Side-chain swaps in a minibinder against Zygosaccharomyces Atg10

The surface this binder covered on Atg10, an E2-like conjugating enzyme from Zygosaccharomyces, consisted mainly of two helical stretches and the loop between them, with hydrophobic side chains lying among charged ones. All structures and binding outcomes here were computed, and none was measured.

Target sequence: MKFEDYKNQLPWLKNTLQDHAKVTNLRYDPSKSTIHIHVRCNGREFDLSHLECKIMYSQTYHEPQLLLRIWKLSQIEGITCVEPWFPKELDHALPMPNWFRFGLDTVSTTSTDESAAWYSIHACDTANIVGDRPIFQPTYLSRWASVFLFDWFQNLD

Starting binder, 94 residues: MTKEELIVFLRMKAYLFDIMQEAKKQGIKKSEKQYKLLIKAFKIMKEVEKDNKLFVKVIDKFIKKLPKLFKKKSKKEGFTLDELYKELEDIFNE

Computed backbone of the complex, before any changes:
């Protein structure tokens, strides 16, 4: 997927996510071509606050990229706090598709003290999965979102 | 399920989503036959995840039909909803 096509289709994805029942707190940055969302999740075995998702363009793969963070509720001196959580097995914490491949990436920011560690979802066969031949132009990002976001978001209780 | 079968299954789900979005954009009403066919298709795709016999049957039809349909059309021509509904009807109304 070319970056220009990603940029042109990203407003549709932003609008679609704004209306999604499980999405809270959407931030859209047109200058960086990113979407940042909180996703409602029910932590069965874990006291989860929410799932955090970032959508960006990978210059390495020439594809959209999904980044994930899990936020967990904790008790610190009788106060409920929210903290990032990095389980060794992400698929045990979330109802993720078993075909997802992921890695833990560190993103350094030179201007903040904020932690930049994220799970990245790898899909080596993205173009084969999404289908690079258009049916209705331009719809590549729509198909990507259906497979990498919407299909498993419905499994978040 | 093989890796190749999984990729075709996911692509089929992606194209069904795209067709549904186009149907909504064109104002296809929920009472119309075409919209009901799309809802049936998504229900069958959920059942396919649980039933290997149904999975093989649906995927074999998709593998045969969609490439043939693409051979008849250039990348510039695109598809109409009516053309795609005809193929979906053949795949899902067995």
């Amino acid at each position: 997927m070319k970056f220009e096509d990603y940029k042109n289709q990203l407003p549709w994805l932003k609008n679609t996510l704004q209306d999604h029942a499980k999405v809270t707190n959407l931030r859209y940055d047109p200058s960086k071509s990113t979407i940042h969302i909180h996703v409602r999740c029910n932590g069965r075995e874990f006291d989860l606050s929410h799932l955090e998702c970032k959508i960006m363009y990978s210059q390495t793969y020439h594809e959209p990229q999904l980044l994930l963070r899990i936020w967990k509720l904790s008790q610190i001196e009788g106060i409920t706090c929210v903290e990032p959580w990095f389980p060794k097995e992400l698929d045990h914490a979330l109802p993720m598709p078993n075909w997802f491949r992921f890695g833990l990436d560190t993103v350094s920011t030179t201007s903040t003290d904020e932690s930049a560690a994220w799970y990245s979802i790898h899909a080596c066969d993205t173009a084969n999965i999404v289908g690079d031949r258009p049916i209705f132009q331009p719809t590549y990002l729509s198909r990507w979102a259906s497979v990498f976001l919407f299909d498993w978001f419905q499994n978040l209780d | 399920m093989t890796k190749e079968e999984l990729i075709v299954f996911l692509r089929m789900k992606a194209y069904l989503f795209d067709i549904m979005q186009e149907a909504k954009k064109q104002g296809i009403k929920k009472s119309e036959k075409q919209y009901k066919l799309l809802i049936k298709a998504f229900k069958i795709m959920k059942e396919v995840e649980k039933d290997n016999k149904l999975f093989v049957k649906v995927i074999d039809k998709f593998i045969k039909k969609l490439p043939k349909l693409f051979k008849k059309k250039s990348k510039k021509e695109g598809f109409t909803l009516d053309e795609l509904y005809k193929e979906l009807e053949d795949i899902f109304n067995e």

The binder's first helix made most of the contacts. Each variant was built on the best design so far, called the parent sequence, and compared with it.

1. Arg11Lys replaced a first-helix arginine that hydrogen-bonded to the backbone of target Asn128 and lay against Ile129 and Gly131. With this swap, the predicted association deteriorated sharply. Lysine reached target Asn128, Ile129 and Asp132, but lost Gly131 and a backbone-to-backbone hydrogen bond with Ile129. Binder Tyr15 and Asp18 also lost hydrogen bonds, so the new salt bridge to Asp132 apparently could not compensate.

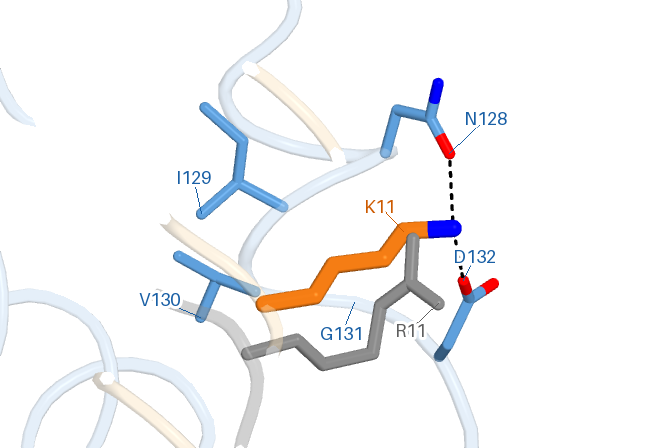
Arg11Lys near target Asn128, Ile129 and Asp132, with the old side chain gray, the new one orange and target residues blue. Throughout, dashed lines are the polar contacts of just the one model drawn; the text follows the consensus of the predictions, so the two can differ.

2. Asp18Tyr removed a first-helix carboxylate that formed a salt bridge with target Arg143 and a hydrogen bond with Thr139. Predicted affinity turned out far lower. The binder could not be placed reliably, plausibly because a bulky, neutral ring cannot replace a compact charge partner for arginine.

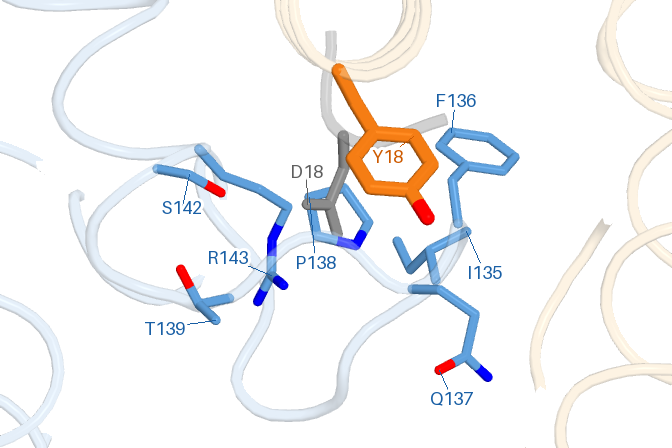
Asp18Tyr beside target Thr139, Ser142 and Arg143.

3. Leu10Val shortened a first-helix residue resting on target Trp99 and Ile129, while Lys75Met changed a loop residue touching target Arg133. Once both were made, the binder was expected to grip far more loosely than the parent sequence. No dependable complex emerged. Valine may have been too short for the hydrophobic patch, although neither swap was tested alone.

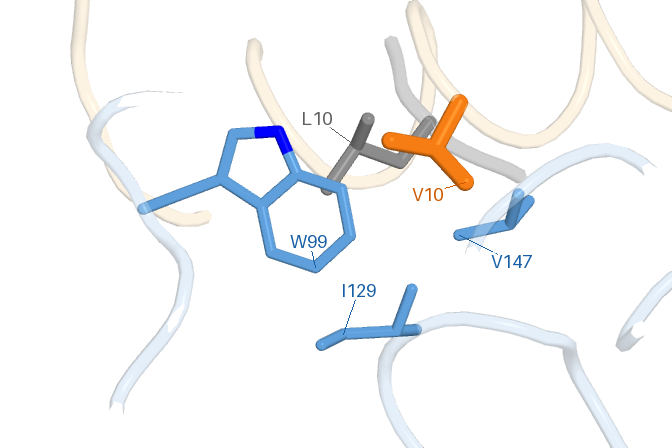
Leu10Val facing target Trp99, Ile129 and Val147.

4. Asp18Glu lengthened the partner of target Thr139 and Arg143, and Leu84Gly removed a fourth-helix side chain lying on target Ile135 and Phe136. With this pair, the modelled association weakened greatly. Glutamate kept the salt bridge and hydrogen bond and added bonds to the target backbone, but Gly84 made no lasting contact and binder Phe17 lost target Ser142. Glycine may have destabilized its helix, or the longer acid may have fitted poorly.

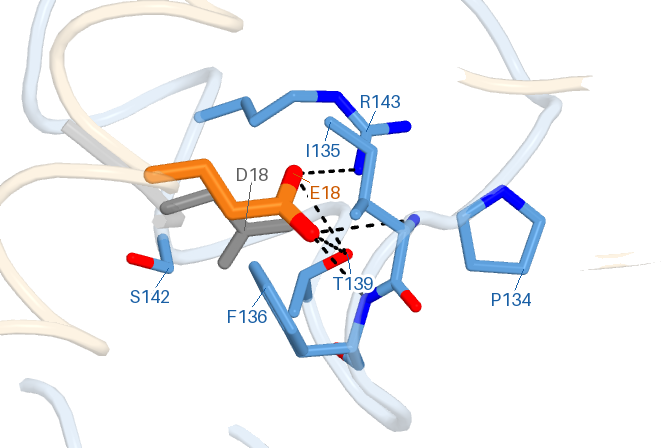
Asp18Glu among target Ile135, Phe136, Thr139 and Arg143.

5. Arg11Tyr put a ring where arginine had followed target Asn128, Ile129 and Gly131. Computed affinity came out much lower. The binding arrangement was uncertain, but a rigid ring probably follows this stretch of backbone less easily than a long, flexible side chain.

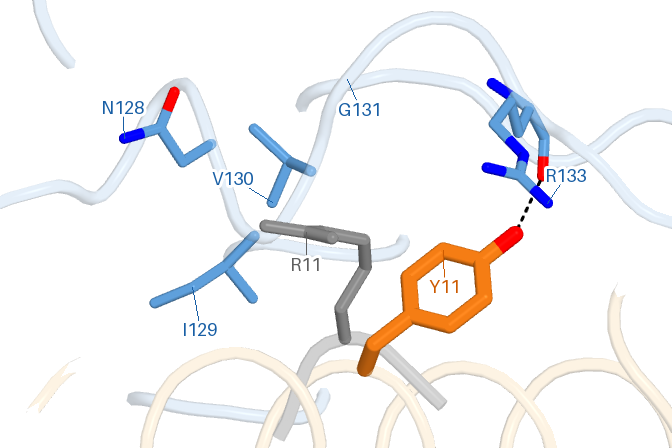
Arg11Tyr alongside target Asn128, Ile129 and Gly131.

6. Leu10Gln put a polar group against target Trp99 and Ile129, and Glu22Asp shortened a first-helix residue touching target Phe136. After these swaps, the predicted grip was far looser than that of the parent sequence. There was no trustworthy structure to inspect. Losing leucine's hydrophobic fit would agree with variant 3, though either swap could have contributed.

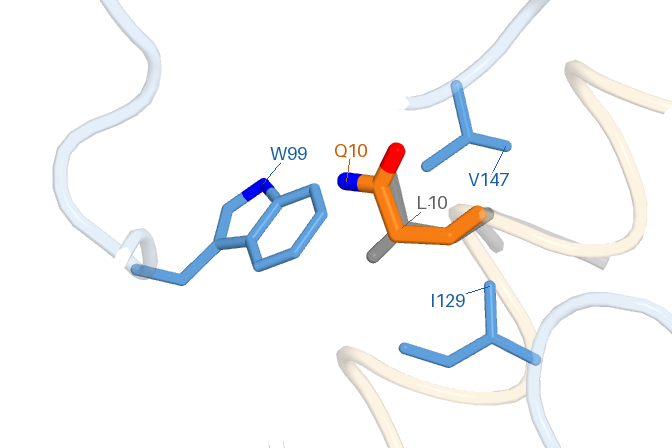
Leu10Gln near target Trp99, Ile129 and Val147.

7. Ala14Tyr enlarged a small first-helix residue sitting against target Arg143. With tyrosine there, the computed association deteriorated severely. The model found no convincing placement, which suggested that the helix lay too close to the target to admit a ring.

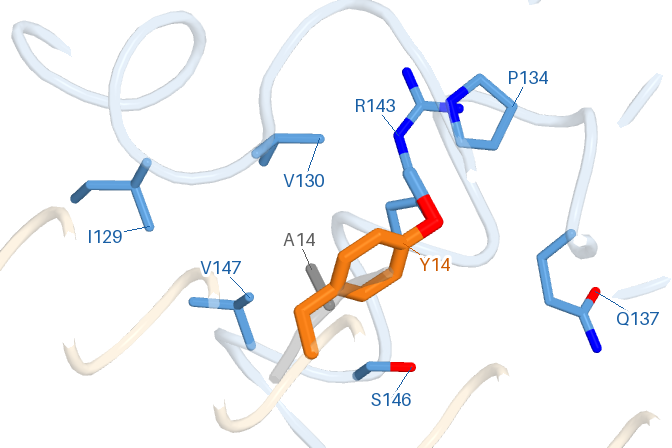
Ala14Tyr among target Val130, Arg143, Ser146 and Val147.

8. Ala14Gln changed the same neighbor of target Arg143, together with Thr80Val at a loop position that only grazed target Phe136. Predicted affinity following the pair was far lower. The complex was again unresolved. Crowding at position 14 would explain both replacements of alanine, although an effect of Thr80Val could not be excluded.

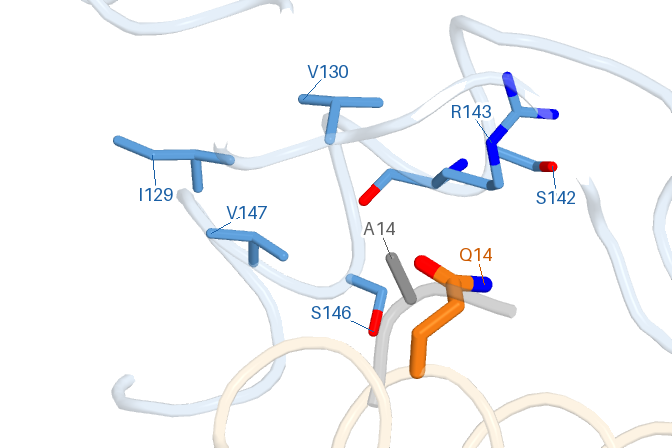
Ala14Gln beside target Val130, Arg143 and Ser146.

9. Glu22Asp, now alone, shortened the side chain that leaned on target Phe136. Once it was made, the binder was predicted to grip more loosely than the parent sequence. Aspartate had no stable contact, and the binder shifted: its Ile19 left Phe136, while its Tyr15 traded target Ile135 and the Arg133 backbone for Phe136. Since the charge was unchanged, glutamate's reach was probably what mattered.

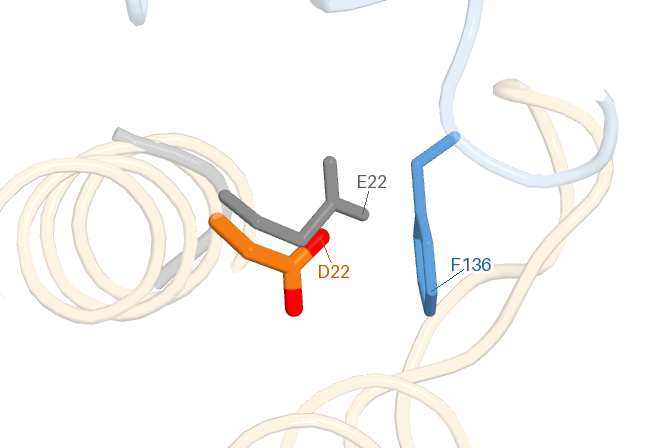
Glu22Asp with target Phe136.

10. Asp18Tyr again replaced the partner of target Thr139 and Arg143, this time with Phe79Met at a loop residue covering target Ile135. With both swaps, the predicted association was much poorer. No reliable binding mode appeared. Asp18Tyr alone had done the same, so little could be learned about methionine.

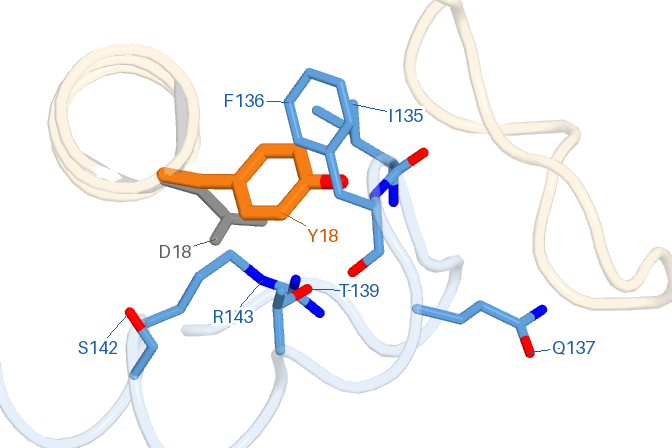
Asp18Tyr near target Thr139 and Arg143, with the variant laid onto the earlier design's pose.

11. Ile7Val trimmed a methyl group from a first-helix residue touching target Asn128 and Ile129. Predicted affinity turned out higher, and this variant became the parent sequence. Valine kept both contacts, while binder Leu84 lost target Ile135. The smaller side chain may have let the helix settle better, but the contacts did not explain the gain.

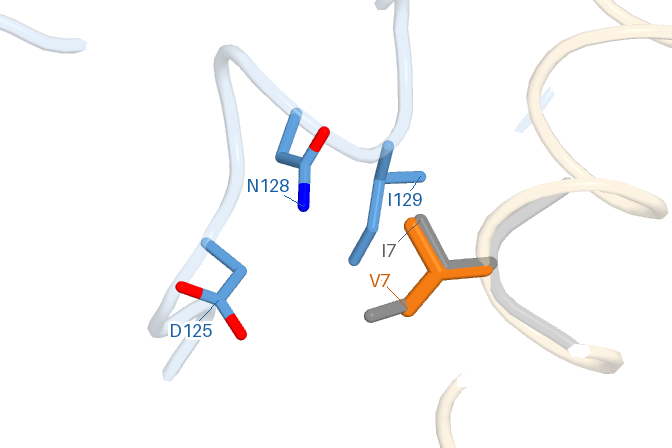
Ile7Val next to target Asp125, Asn128 and Ile129.

12. Arg11Lys and Asp18Glu preserved the charges of the residues facing target Asn128 and Arg143, respectively. With both in place, the binder was expected to hold on far more loosely than the new parent sequence. Its position could not be established. Each swap had already appeared in a weaker variant, suggesting that geometry mattered as well as charge.

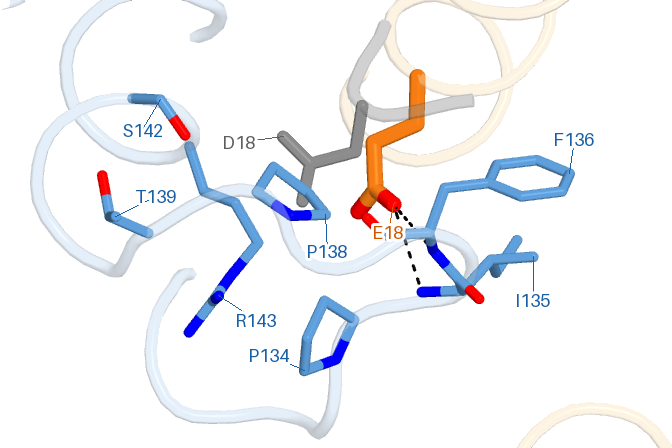
Asp18Glu near target Thr139, Ser142 and Arg143.

13. Glu47Lys reversed the charge of a second-helix residue that had no consistent contact with the target. With this swap, the modelled association deteriorated. Lysine made no lasting contact either, so the interface offered no direct explanation. A change in the binder's own charge balance was one possibility.

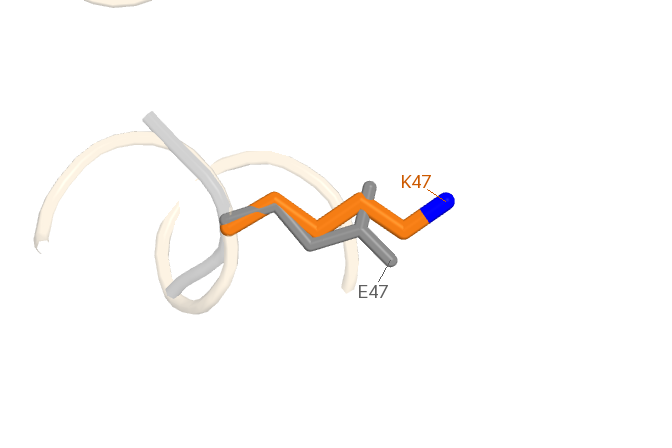
Glu47Lys, with no target residue close enough to be drawn.

14. Arg11Lys, at the position along target Asn128, Ile129 and Gly131, was paired with Met20Glu at a first-helix position lacking any regular target contact. Computed affinity came out higher, and both swaps joined Val7 in the parent sequence. Unlike in variant 1, Lys11 kept Gly131 and the backbone hydrogen bonds to Asn128 and Ile129. Glu20 did not engage the target, but binder Lys25 gained a hydrogen bond to target Gln137, and binder Ala41 met target Phe136 as Ile19 left it. Glu20 may have adjusted how the helices sat, but it was never tested alone, and the effect of lysine seemed to depend on its surroundings.

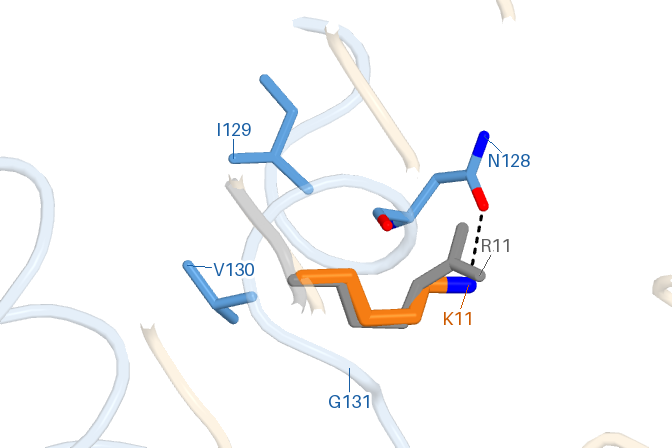
Arg11Lys along target Asn128, Ile129, Val130 and Gly131.

15. Phe17Ile removed a first-helix ring spanning target Trp12, Ser142, Ser146 and Phe150. Once it was made, the predicted grip was much looser than that of the parent sequence. No credible complex was obtained. The shorter, branched isoleucine probably could not cover this broad, partly aromatic patch.

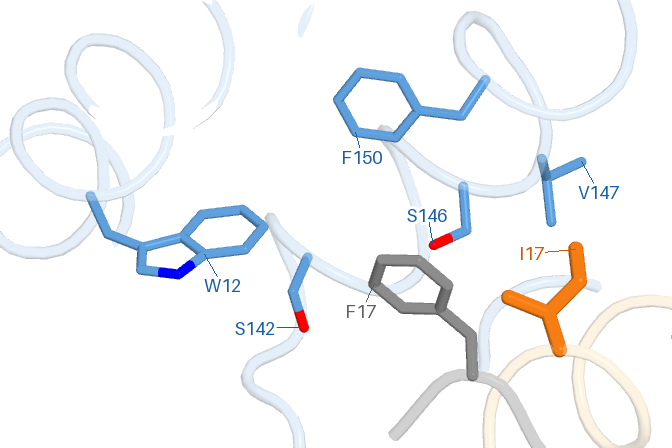
Phe17Ile facing target Trp12, Ser142, Ser146 and Phe150.

16. Asp18Met put a nonpolar chain in place of the acid bonded to target Thr139 and Arg143. With methionine, the computed association fell off steeply. The binder's placement was unreliable. Like tyrosine, methionine could not form the salt bridge, which was the likely cost.

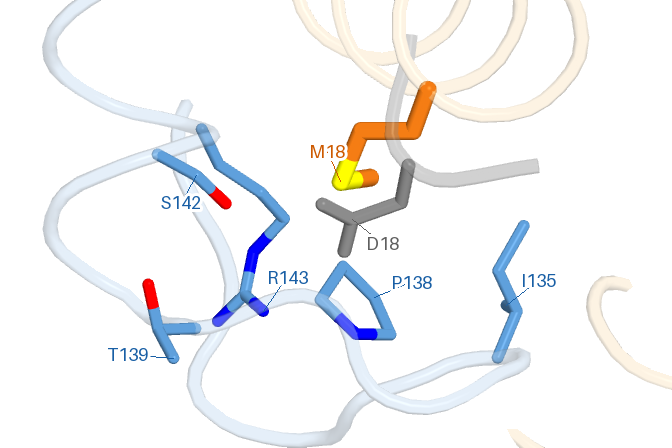
Asp18Met beside target Thr139, Ser142 and Arg143.

17. Tyr15His shrank a first-helix ring that touched target Gly131, Ile135 and Arg143 and hydrogen-bonded to the Arg133 backbone. Predicted affinity turned out far lower. Histidine kept only Ile135 and Arg143. Binder Lys11 also lost Gly131 and its backbone bond to Ile129, and binder Ala14 lost target Val130. A salt bridge from binder Lys3 to target Asp125 and contact between binder Ile19 and target Phe136 returned, but apparently could not make up for tyrosine's reach into the loop.

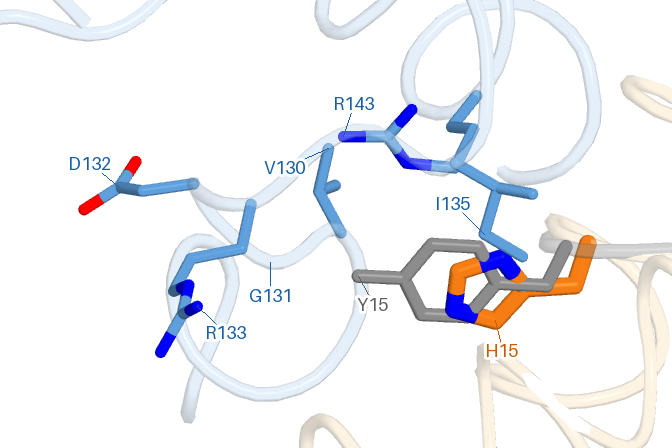
Tyr15His among target Gly131, Arg133, Ile135 and Arg143.

The best design was variant 14, which carried Ile7Val, Arg11Lys and Met20Glu. It was predicted to bind far better than the starting binder, and its interface was modelled with confidence.

Final sequence: MTKEELVVFLKMKAYLFDIEQEAKKQGIKKSEKQYKLLIKAFKIMKEVEKDNKLFVKVIDKFIKKLPKLFKKKSKKEGFTLDELYKELEDIFNE

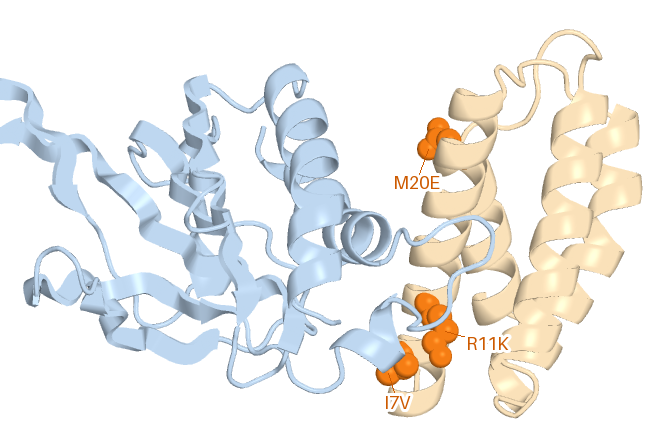
The whole final complex, with the target pale blue, the binder pale orange and the side chains that differ from the start as orange spheres.

For this target, the predictions favored a closely seated helix with Leu10 on target Trp99 and Ile129, a small Ala14 against Val130 and Arg143, Tyr15 reaching the Arg133 backbone, and an aromatic Phe17 by Trp12 and Phe150. They favored a short acid at binder position 18 for target Thr139 and Arg143, and the longer glutamate at 22 for Phe136. Valine was preferred to isoleucine at 7. Position 11 suited a flexible, basic residue following the target backbone, with lysine favored only in the company of Val7 and Glu20. The changes to avoid, by these predictions, were bulk at 14, a ring at 11, loss of charge at 18, shorter side chains at 15, 17 or 22, and lysine at 47. Smaller or polar residues at 10 also looked unfavorable, though that evidence came only from paired swaps.